Engineering a minibinder against a bacterial SHOCT domain-containing protein

The starting design is a 91-residue minibinder that lays one strand alongside a strand of its target, a bacterial SHOCT domain-containing protein, and rests its side chains against the neighboring helices. Every structure and binding outcome described here is a computer prediction, not a measurement.

Target sequence: MKHIFPIILLFLVGSCSTTTTHVGSVEKTENGHEYSIKETKTGFIVAGHYNEYQFVRNSKNGFIGCMRVINNAAREHAESMNKEIELPKWDEIEIIDHGRDIISAIMNVNCKHEYKFVNKQKGVVEKLTELKSLYDSGALTEQEYELSKKKLLSE

Starting binder sequence: MSEGDKPVLFMVHADKKEGESYDESLERILKGIEKLKELQKEGKISYFEVPSIGVEPDEPAINAIIKAVDVEEVKKVVEENGMSLFRLSQQ

The two are predicted to dock like this:
């Protein structure tokens, strides 16, 4: 009976793959999904866990759900740092693992992506477009609009 | 192990698009699969498996597992045929 407990050693190899889904302290979304963030020199990594009940298995919905979790977390994190990031296409986000539990019918998906800061400033055209929109809406007087436009064009 | 040009593991997903008939969807999906098989013959895909087919009789759908050697060409074929590509982790 002494040999029953050594079986745990086999889980160490399998469990290492699941630890790659969390890269830091685990946060929860409003919907109860999980994510974690790790800062890097050029941006940050977001790892996420998505789950949903699926009476009929649908891996695509699980993948998209996970991608939304980490994209939303990344957008909020970048905004909190006053930084810009480029959002990835679906084929750029890594699905770490996925599966539907037979008993609970819960689809679980783990995904990860490294987001990079971008050093883009709004161009003069974009700034002028915003300024025009403010003027057209009545948020600026004609004098304010002309002074701001002159400043933008002289830069 | 992570060095060099290792093939990238993808799931290719295709299902009926809004506004397509069953036959239109099936034709588009099968055409996309045939083009991916052509890429496999050219060595641009090193592994191709279709582990699942759509379960609804009036809604064709397919999931294929591939290892893409020429990732950009695979993306092009997938997009041109209205299919989706999901990157899977390789362990």
């Amino acid at each position: 009976m002494k040999h029953i407990f050594p079986i745990i050693l086999l889980f160490l190899v399998g469990s290492c793959s699941t630890t790659t889904t969390h890269v830091g302290s685990v946060e929860k979304t409003e919907n109860g999904h999980e994510y974690s963030i790790k800062e890097t020199k050029t941006g940050f990594i977001v790892a996420g866990h998505y789950n949903e009940y699926q009476f009929v298995r649908n891996s695509k919905n699980g993948f998209i759900g996970c991608m939304r979790v980490i994209n939303n977390a990344a957008r909020e994190h970048a905004e909190s740092m006053n930084k810009e990031i480029e959002l990835p296409k679906w084929d750029e986000i890594e699905i770490i693992d996925h599966g539907r539990d037979i008993i609970s019918a819960i689809m679980n998906v783990n995904c990860k992506h490294e987001y990079k800061f971008v050093n883009k400033q709004k161009g003069v055209v974009e700034k002028l477009t915003e300024l025009k929109s403010l003027y057209d809406s009545g948020a600026l007087t004609e004098q304010e609009y002309e002074l701001s436009k002159k400043k933008l064009l002289s830069e | 192990m992570s060095e060099g040009d290792k093939p990238v593991l993808f799931m290719v997903h295709a299902d009926k698009k809004e506004g397509e008939s069953y036959d239109e969807s099936l034709e588009r999906i099968l055409k996309g699969i045939e083009k991916l098989k052509e890429l496999q013959k050219e060595g641009k895909i090193s592994y191709f498996e279709v582990p699942s087919i759509g379960v609804e009789p009036d809604e064709p759908a397919i999931n294929a597992i591939i290892k893409a050697v020429d990732v950009e060409e695979v993306k092009k074929v997938v997009e041109e045929n209205g299919m989706s590509l999901f990157r899977l982790s390789q362990q």

Binder Arg87 and Ser89 form backbone hydrogen bonds with target Ile95. Beside them, binder Phe86 sits in a largely hydrophobic patch made by target Lys60, Phe63, Ile64, Met67 and Trp90. Salt bridges join binder Asp15 to target Lys60 and binder Lys75 to target Asp91. Each step mutates the template, meaning the best binder so far, and is judged against it.

The first step, Phe10Met, is predicted to destabilize the complex. Phe10, on the binder's first strand, only grazes target Asp91, yet the mutant cannot be placed on the target with confidence. So marginal a contact does not explain the loss, although the ring may support the binder's own fold. The starting design remains the template.

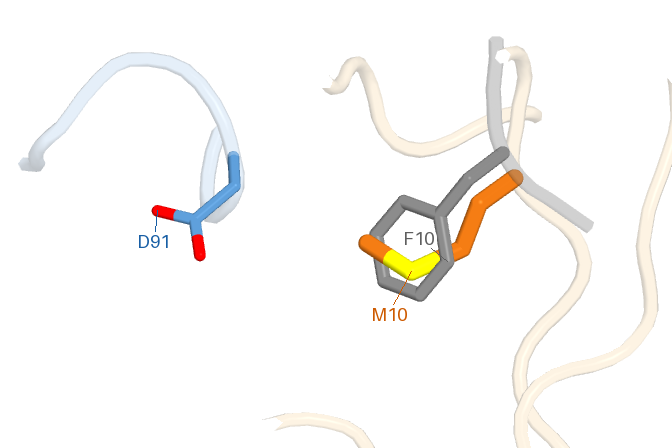
Phe10Met near target Asp91, with the old side chain in gray, the new one in orange and target residues in blue. Only one of the repeated predictions is pictured each time, with dashes for its possible hydrogen bonds; the text counts only contacts that most of the models share.

Step 2, Lys75Val/Phe86Arg, is computed to be unfavorable, and no reliable binding arrangement emerges. Valine on the binder's second helix cannot keep the salt bridge to target Asp91, while arginine on its fifth strand would bring a charge into the hydrophobic patch. Either could be responsible, and neither is kept.

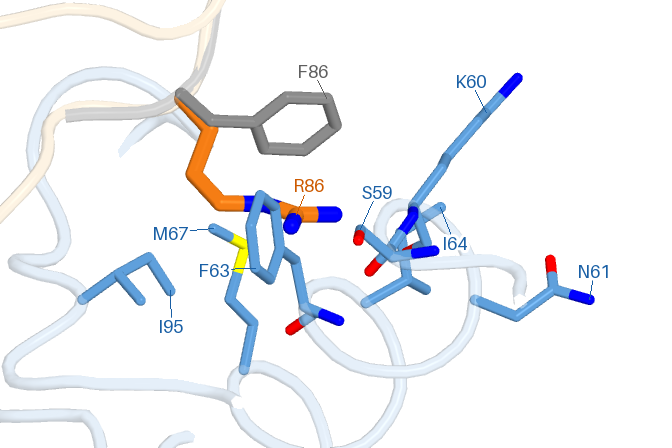
Phe86Arg, laid onto the earlier design's pose, among target residues including Lys60, Phe63, Ile64 and Met67.

With Gly54Gln/Ser84Phe in step 3, the modelled interaction gets stronger. Ser84, on the binder's fifth strand, touches target Trp90; phenylalanine keeps that contact and also reaches target Lys60. An aromatic ring plausibly suits both the indole and the lysine's hydrocarbon stem. On the third strand, Gln54 brushes target Arg57 where glycine had no stable contact. The two contributions cannot be separated, and both mutations enter the template.

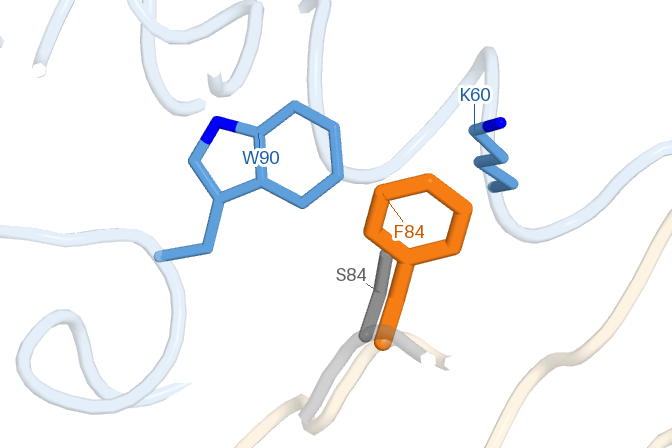
Ser84Phe with target Lys60 and Trp90.

Step 4 introduces Glu56Asn/Leu85Phe, and predicted binding is reduced. In the template, loop residue Glu56 only skims target Val56, and Leu85 on the fifth strand lies against target Asp91. The mutant's placement is uncertain. A rigid ring may fit poorly in the leucine's space, but the loop mutation could also matter. Both are dropped.

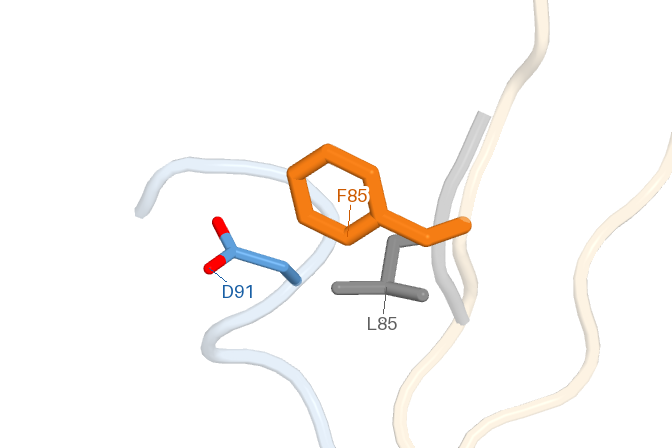
Leu85Phe beside target Asp91.

Met11Tyr, in step 5, is predicted to stabilize the complex. On the binder's first strand, tyrosine meets target Ser59 and Phe63 just as methionine does, while binder Leu88 loses its contact with Phe63. Since the partners at position 11 are the same, the gain probably reflects a better fit, perhaps between the two aromatic rings. Tyr11 is carried forward.

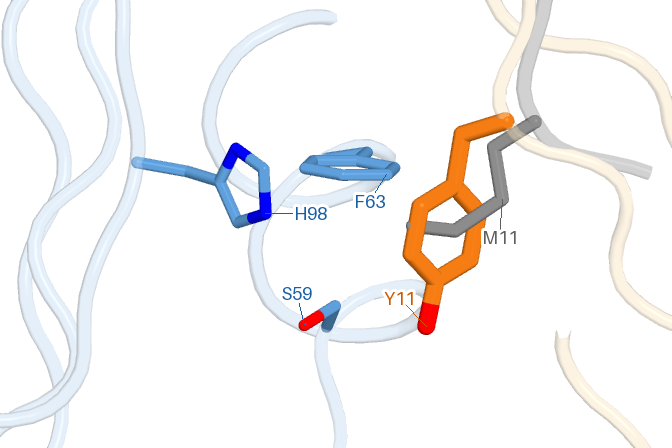
Met11Tyr with target Ser59, Phe63 and His98.

In step 6, His13Gln/Phe86Trp makes the modelled interaction much weaker. His13 on the binder's first strand leans on target Lys60, and Phe86 occupies the hydrophobic patch, whereas the mutant finds no dependable position. Tryptophan is aromatic too, but may be too bulky here. Loss of the histidine could contribute as well, and the template stays as it is.

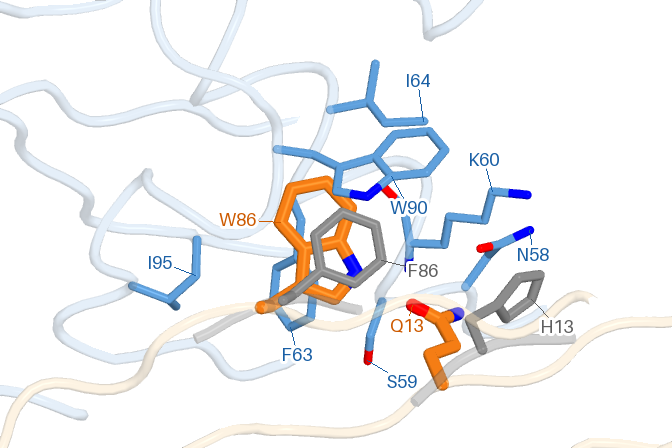
Phe86Trp and His13Gln amid target residues including Lys60, Phe63, Ile64 and Trp90.

Step 7, Phe84Arg, is inferior by the score. Arginine still reaches target Lys60 and Trp90, but it sets a positive charge beside that of the lysine. Repulsion and the loss of the ring are the likely costs, showing that the same neighbors need not mean an equally good interaction. The binder keeps Phe84.

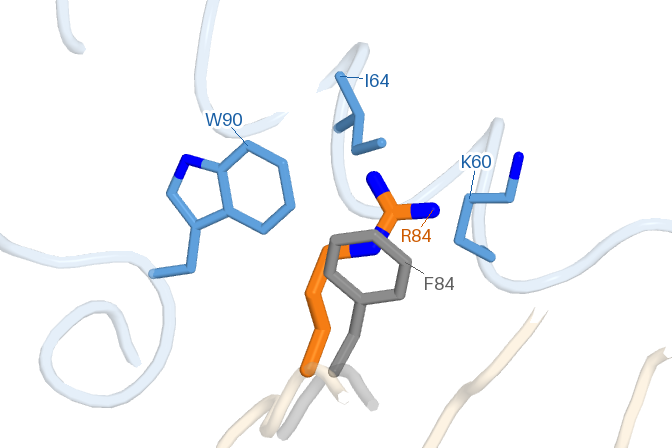
Phe84Arg with target Lys60, Ile64 and Trp90.

Phe84Ile/Phe86Ser, the eighth step, is computed to be strongly unfavorable. The template's two rings together cover target Lys60, Trp90 and the rest of the hydrophobic patch, and without them no convincing complex is predicted. Small, polar serine would probably leave much of that surface bare, though its effect is not separated from the isoleucine's. Both phenylalanines stay.

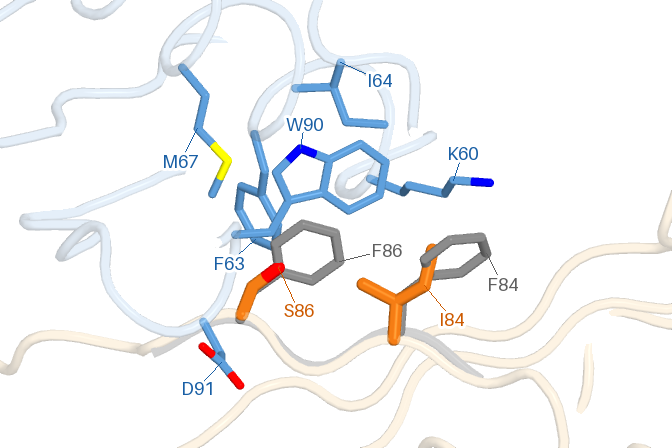
Phe86Ser and Phe84Ile, superimposed on the earlier design's pose, with target residues including Lys60, Phe63, Met67 and Trp90.

After Val55Leu in step 9, predicted binding is essentially unchanged. Neither side chain makes a lasting contact with the target from this binder loop, so an extra carbon presumably has little to act on. The template retains Val55.

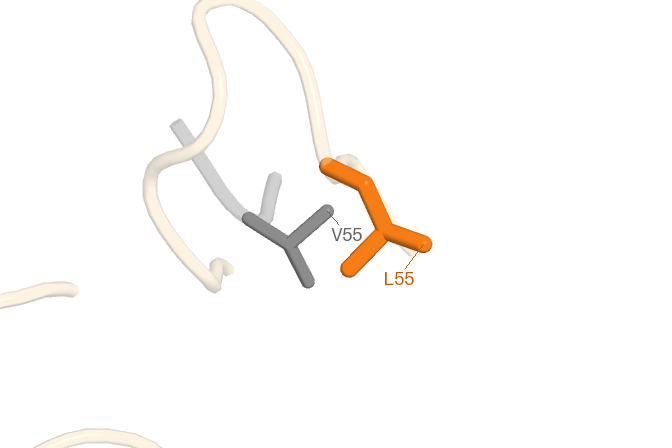
Val55Leu, with no target residue near enough to be drawn.

Step 10, His13Asp/Asp15Met, is predicted to destabilize the complex. Both first-strand positions still touch target Lys60, but methionine cannot form the salt bridge that Asp15 makes, and the new Asp13 does not take it over. This suggests that an acid must be properly positioned, and not merely close, to pair with the lysine. Neither mutation is adopted.

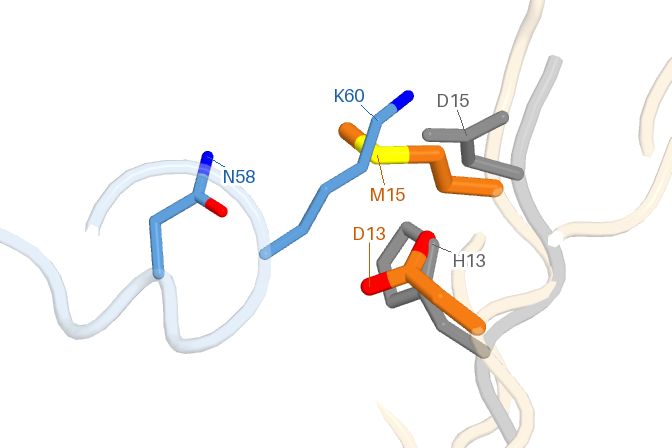
Asp15Met and His13Asp with target Asn58 and Lys60.

Asp15Glu/Lys75Arg, in step 11, is superior by the score. Glu15 preserves the salt bridge to target Lys60 and now also lies against that residue. Arg75 preserves the contact and salt bridge with target Asp91, although it approaches the like charge of target Lys89. Elsewhere, binder Arg87 loses its contact with target Glu94. Longer side chains of the same charge may reach their partners more comfortably, and the pair joins the template without either earning sole credit.

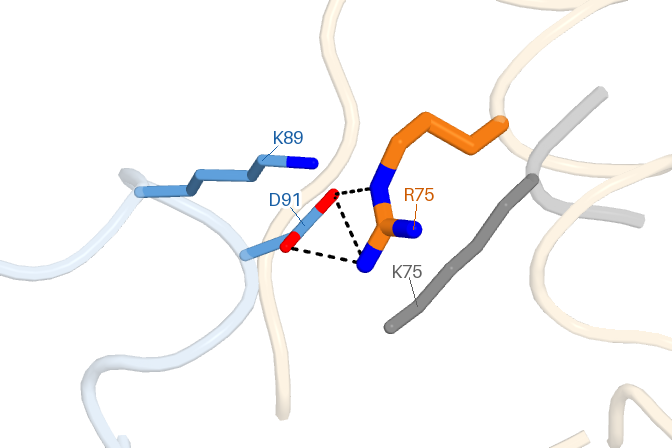
Lys75Arg with target Lys89 and Asp91.

In step 12, Gln54Lys/Phe86Asp sharply reduces predicted binding. Binder Phe86 at this point contacts target Lys60, Phe63, Ile64 and Met67, and Gln54 lightly touches target Arg57; the mutant has no trustworthy placement. Burying a carboxylate among hydrophobic groups is costly and is the likelier cause, though lysine near the target arginine may add repulsion. Both mutations are discarded.

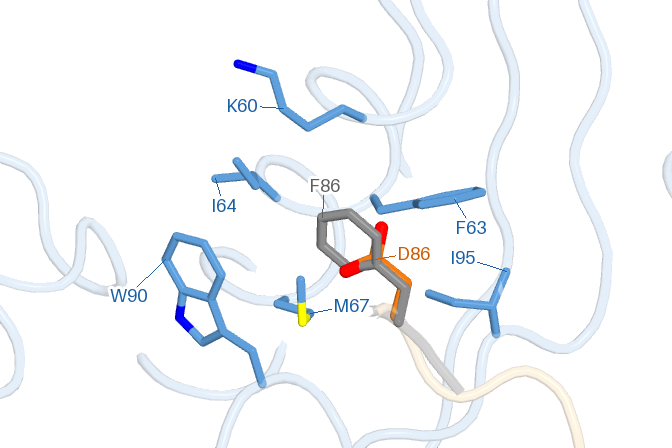
Phe86Asp, overlaid on the earlier design's pose, with target residues including Lys60, Phe63, Ile64 and Met67.

Step 13 is Phe86Met alone, and the modelled interaction gets far weaker. Although methionine is hydrophobic, the binder no longer settles reliably against target Phe63, Ile64 and their neighbors. This step isolates position 86 and suggests that the patch needs the flat shape and size of a phenyl ring, consistent with the losses in the variants carrying arginine, tryptophan, serine and aspartate. Phe86 is retained.

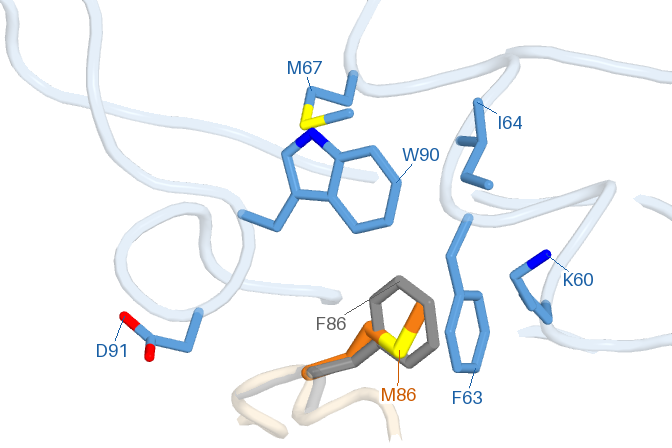
Phe86Met among target residues including Lys60, Phe63, Ile64 and Met67.

Glu56Gly/Ala64Thr, in step 14, is computed to be strongly favorable. Glycine gives up the binder loop's faint contact with target Val56, and position 64 on the binder's fourth strand has no persistent target contact before or after. The contacts therefore do not explain this large gain. Glycine may free the loop, and threonine generally suits strands, but both ideas are conjecture. The double mutant becomes the template.

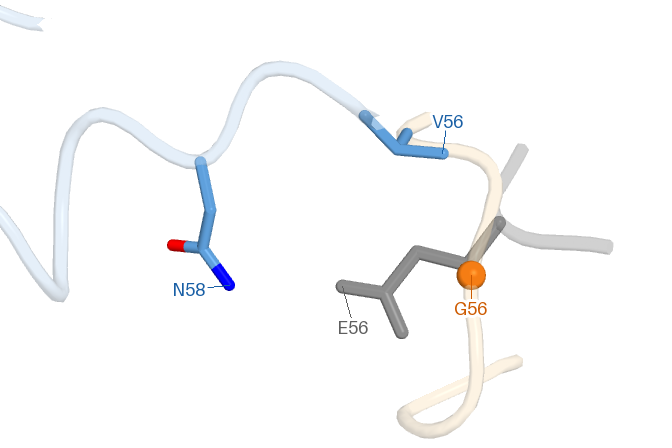
Glu56Gly near target Val56 and Asn58.

With Glu3Pro/Asn63Asp in step 15, predicted binding is reduced. Binder position 3 lies in a loop near the amino terminus and position 63 on the fourth strand, and neither engages the target steadily in either version. Any cause is presumably indirect, and the mutations are not kept.

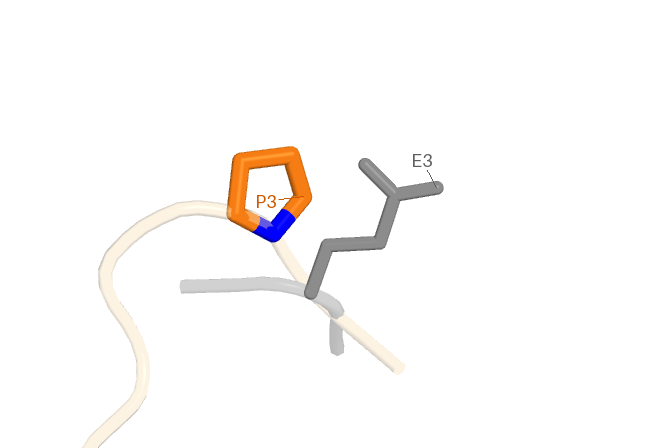
Glu3Pro, with no target residue within drawing distance.

The best design is thus the template from step 14, which carries Met11Tyr/Asp15Glu/Gly54Gln/Glu56Gly/Ala64Thr/Lys75Arg/Ser84Phe. Its interface is modelled with confidence, and its predicted binding is far better than that of the starting design.

Final binder sequence: MSEGDKPVLFYVHAEKKEGESYDESLERILKGIEKLKELQKEGKISYFEVPSIQVGPDEPAINTIIKAVDVEEVRKVVEENGMFLFRLSQQ

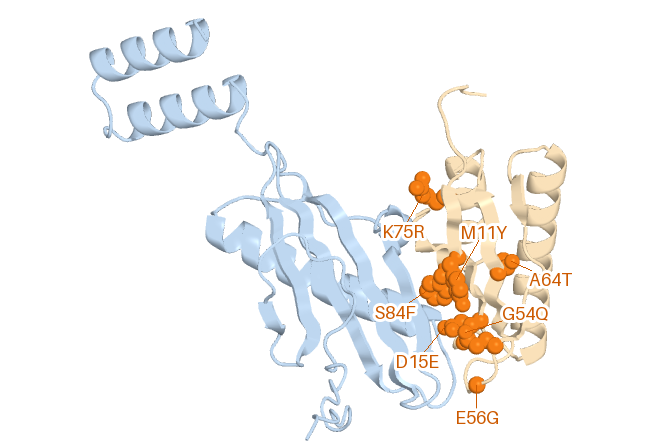
The whole final complex, with the target in pale blue, the binder in pale orange and side chains that differ from the start as orange spheres.

Against this target, the predictions favor above all a phenylalanine at binder position 86, seated against target Lys60, Phe63, Ile64 and Met67. They favor further aromatic residues nearby: Phe84 against target Lys60 and Trp90, and Tyr11 against target Ser59 and Phe63. Complementary charges flank this core, with Glu15 pairing with target Lys60 and Arg75 with target Asp91, while binder His13 and Leu85 rest on those same respective partners. The backbone bonds from binder positions 87 and 89 to target Ile95 persist, though neither position is mutated. Away from the main contacts, binder Gly56 and Thr64 are favored as a pair.

The predictions argue against replacing binder Phe86, even with hydrophobic methionine, and against methionine at position 10. They also disfavor a positive charge at position 84, next to target Lys60, and, on the less direct evidence of double mutants, giving up either salt bridge.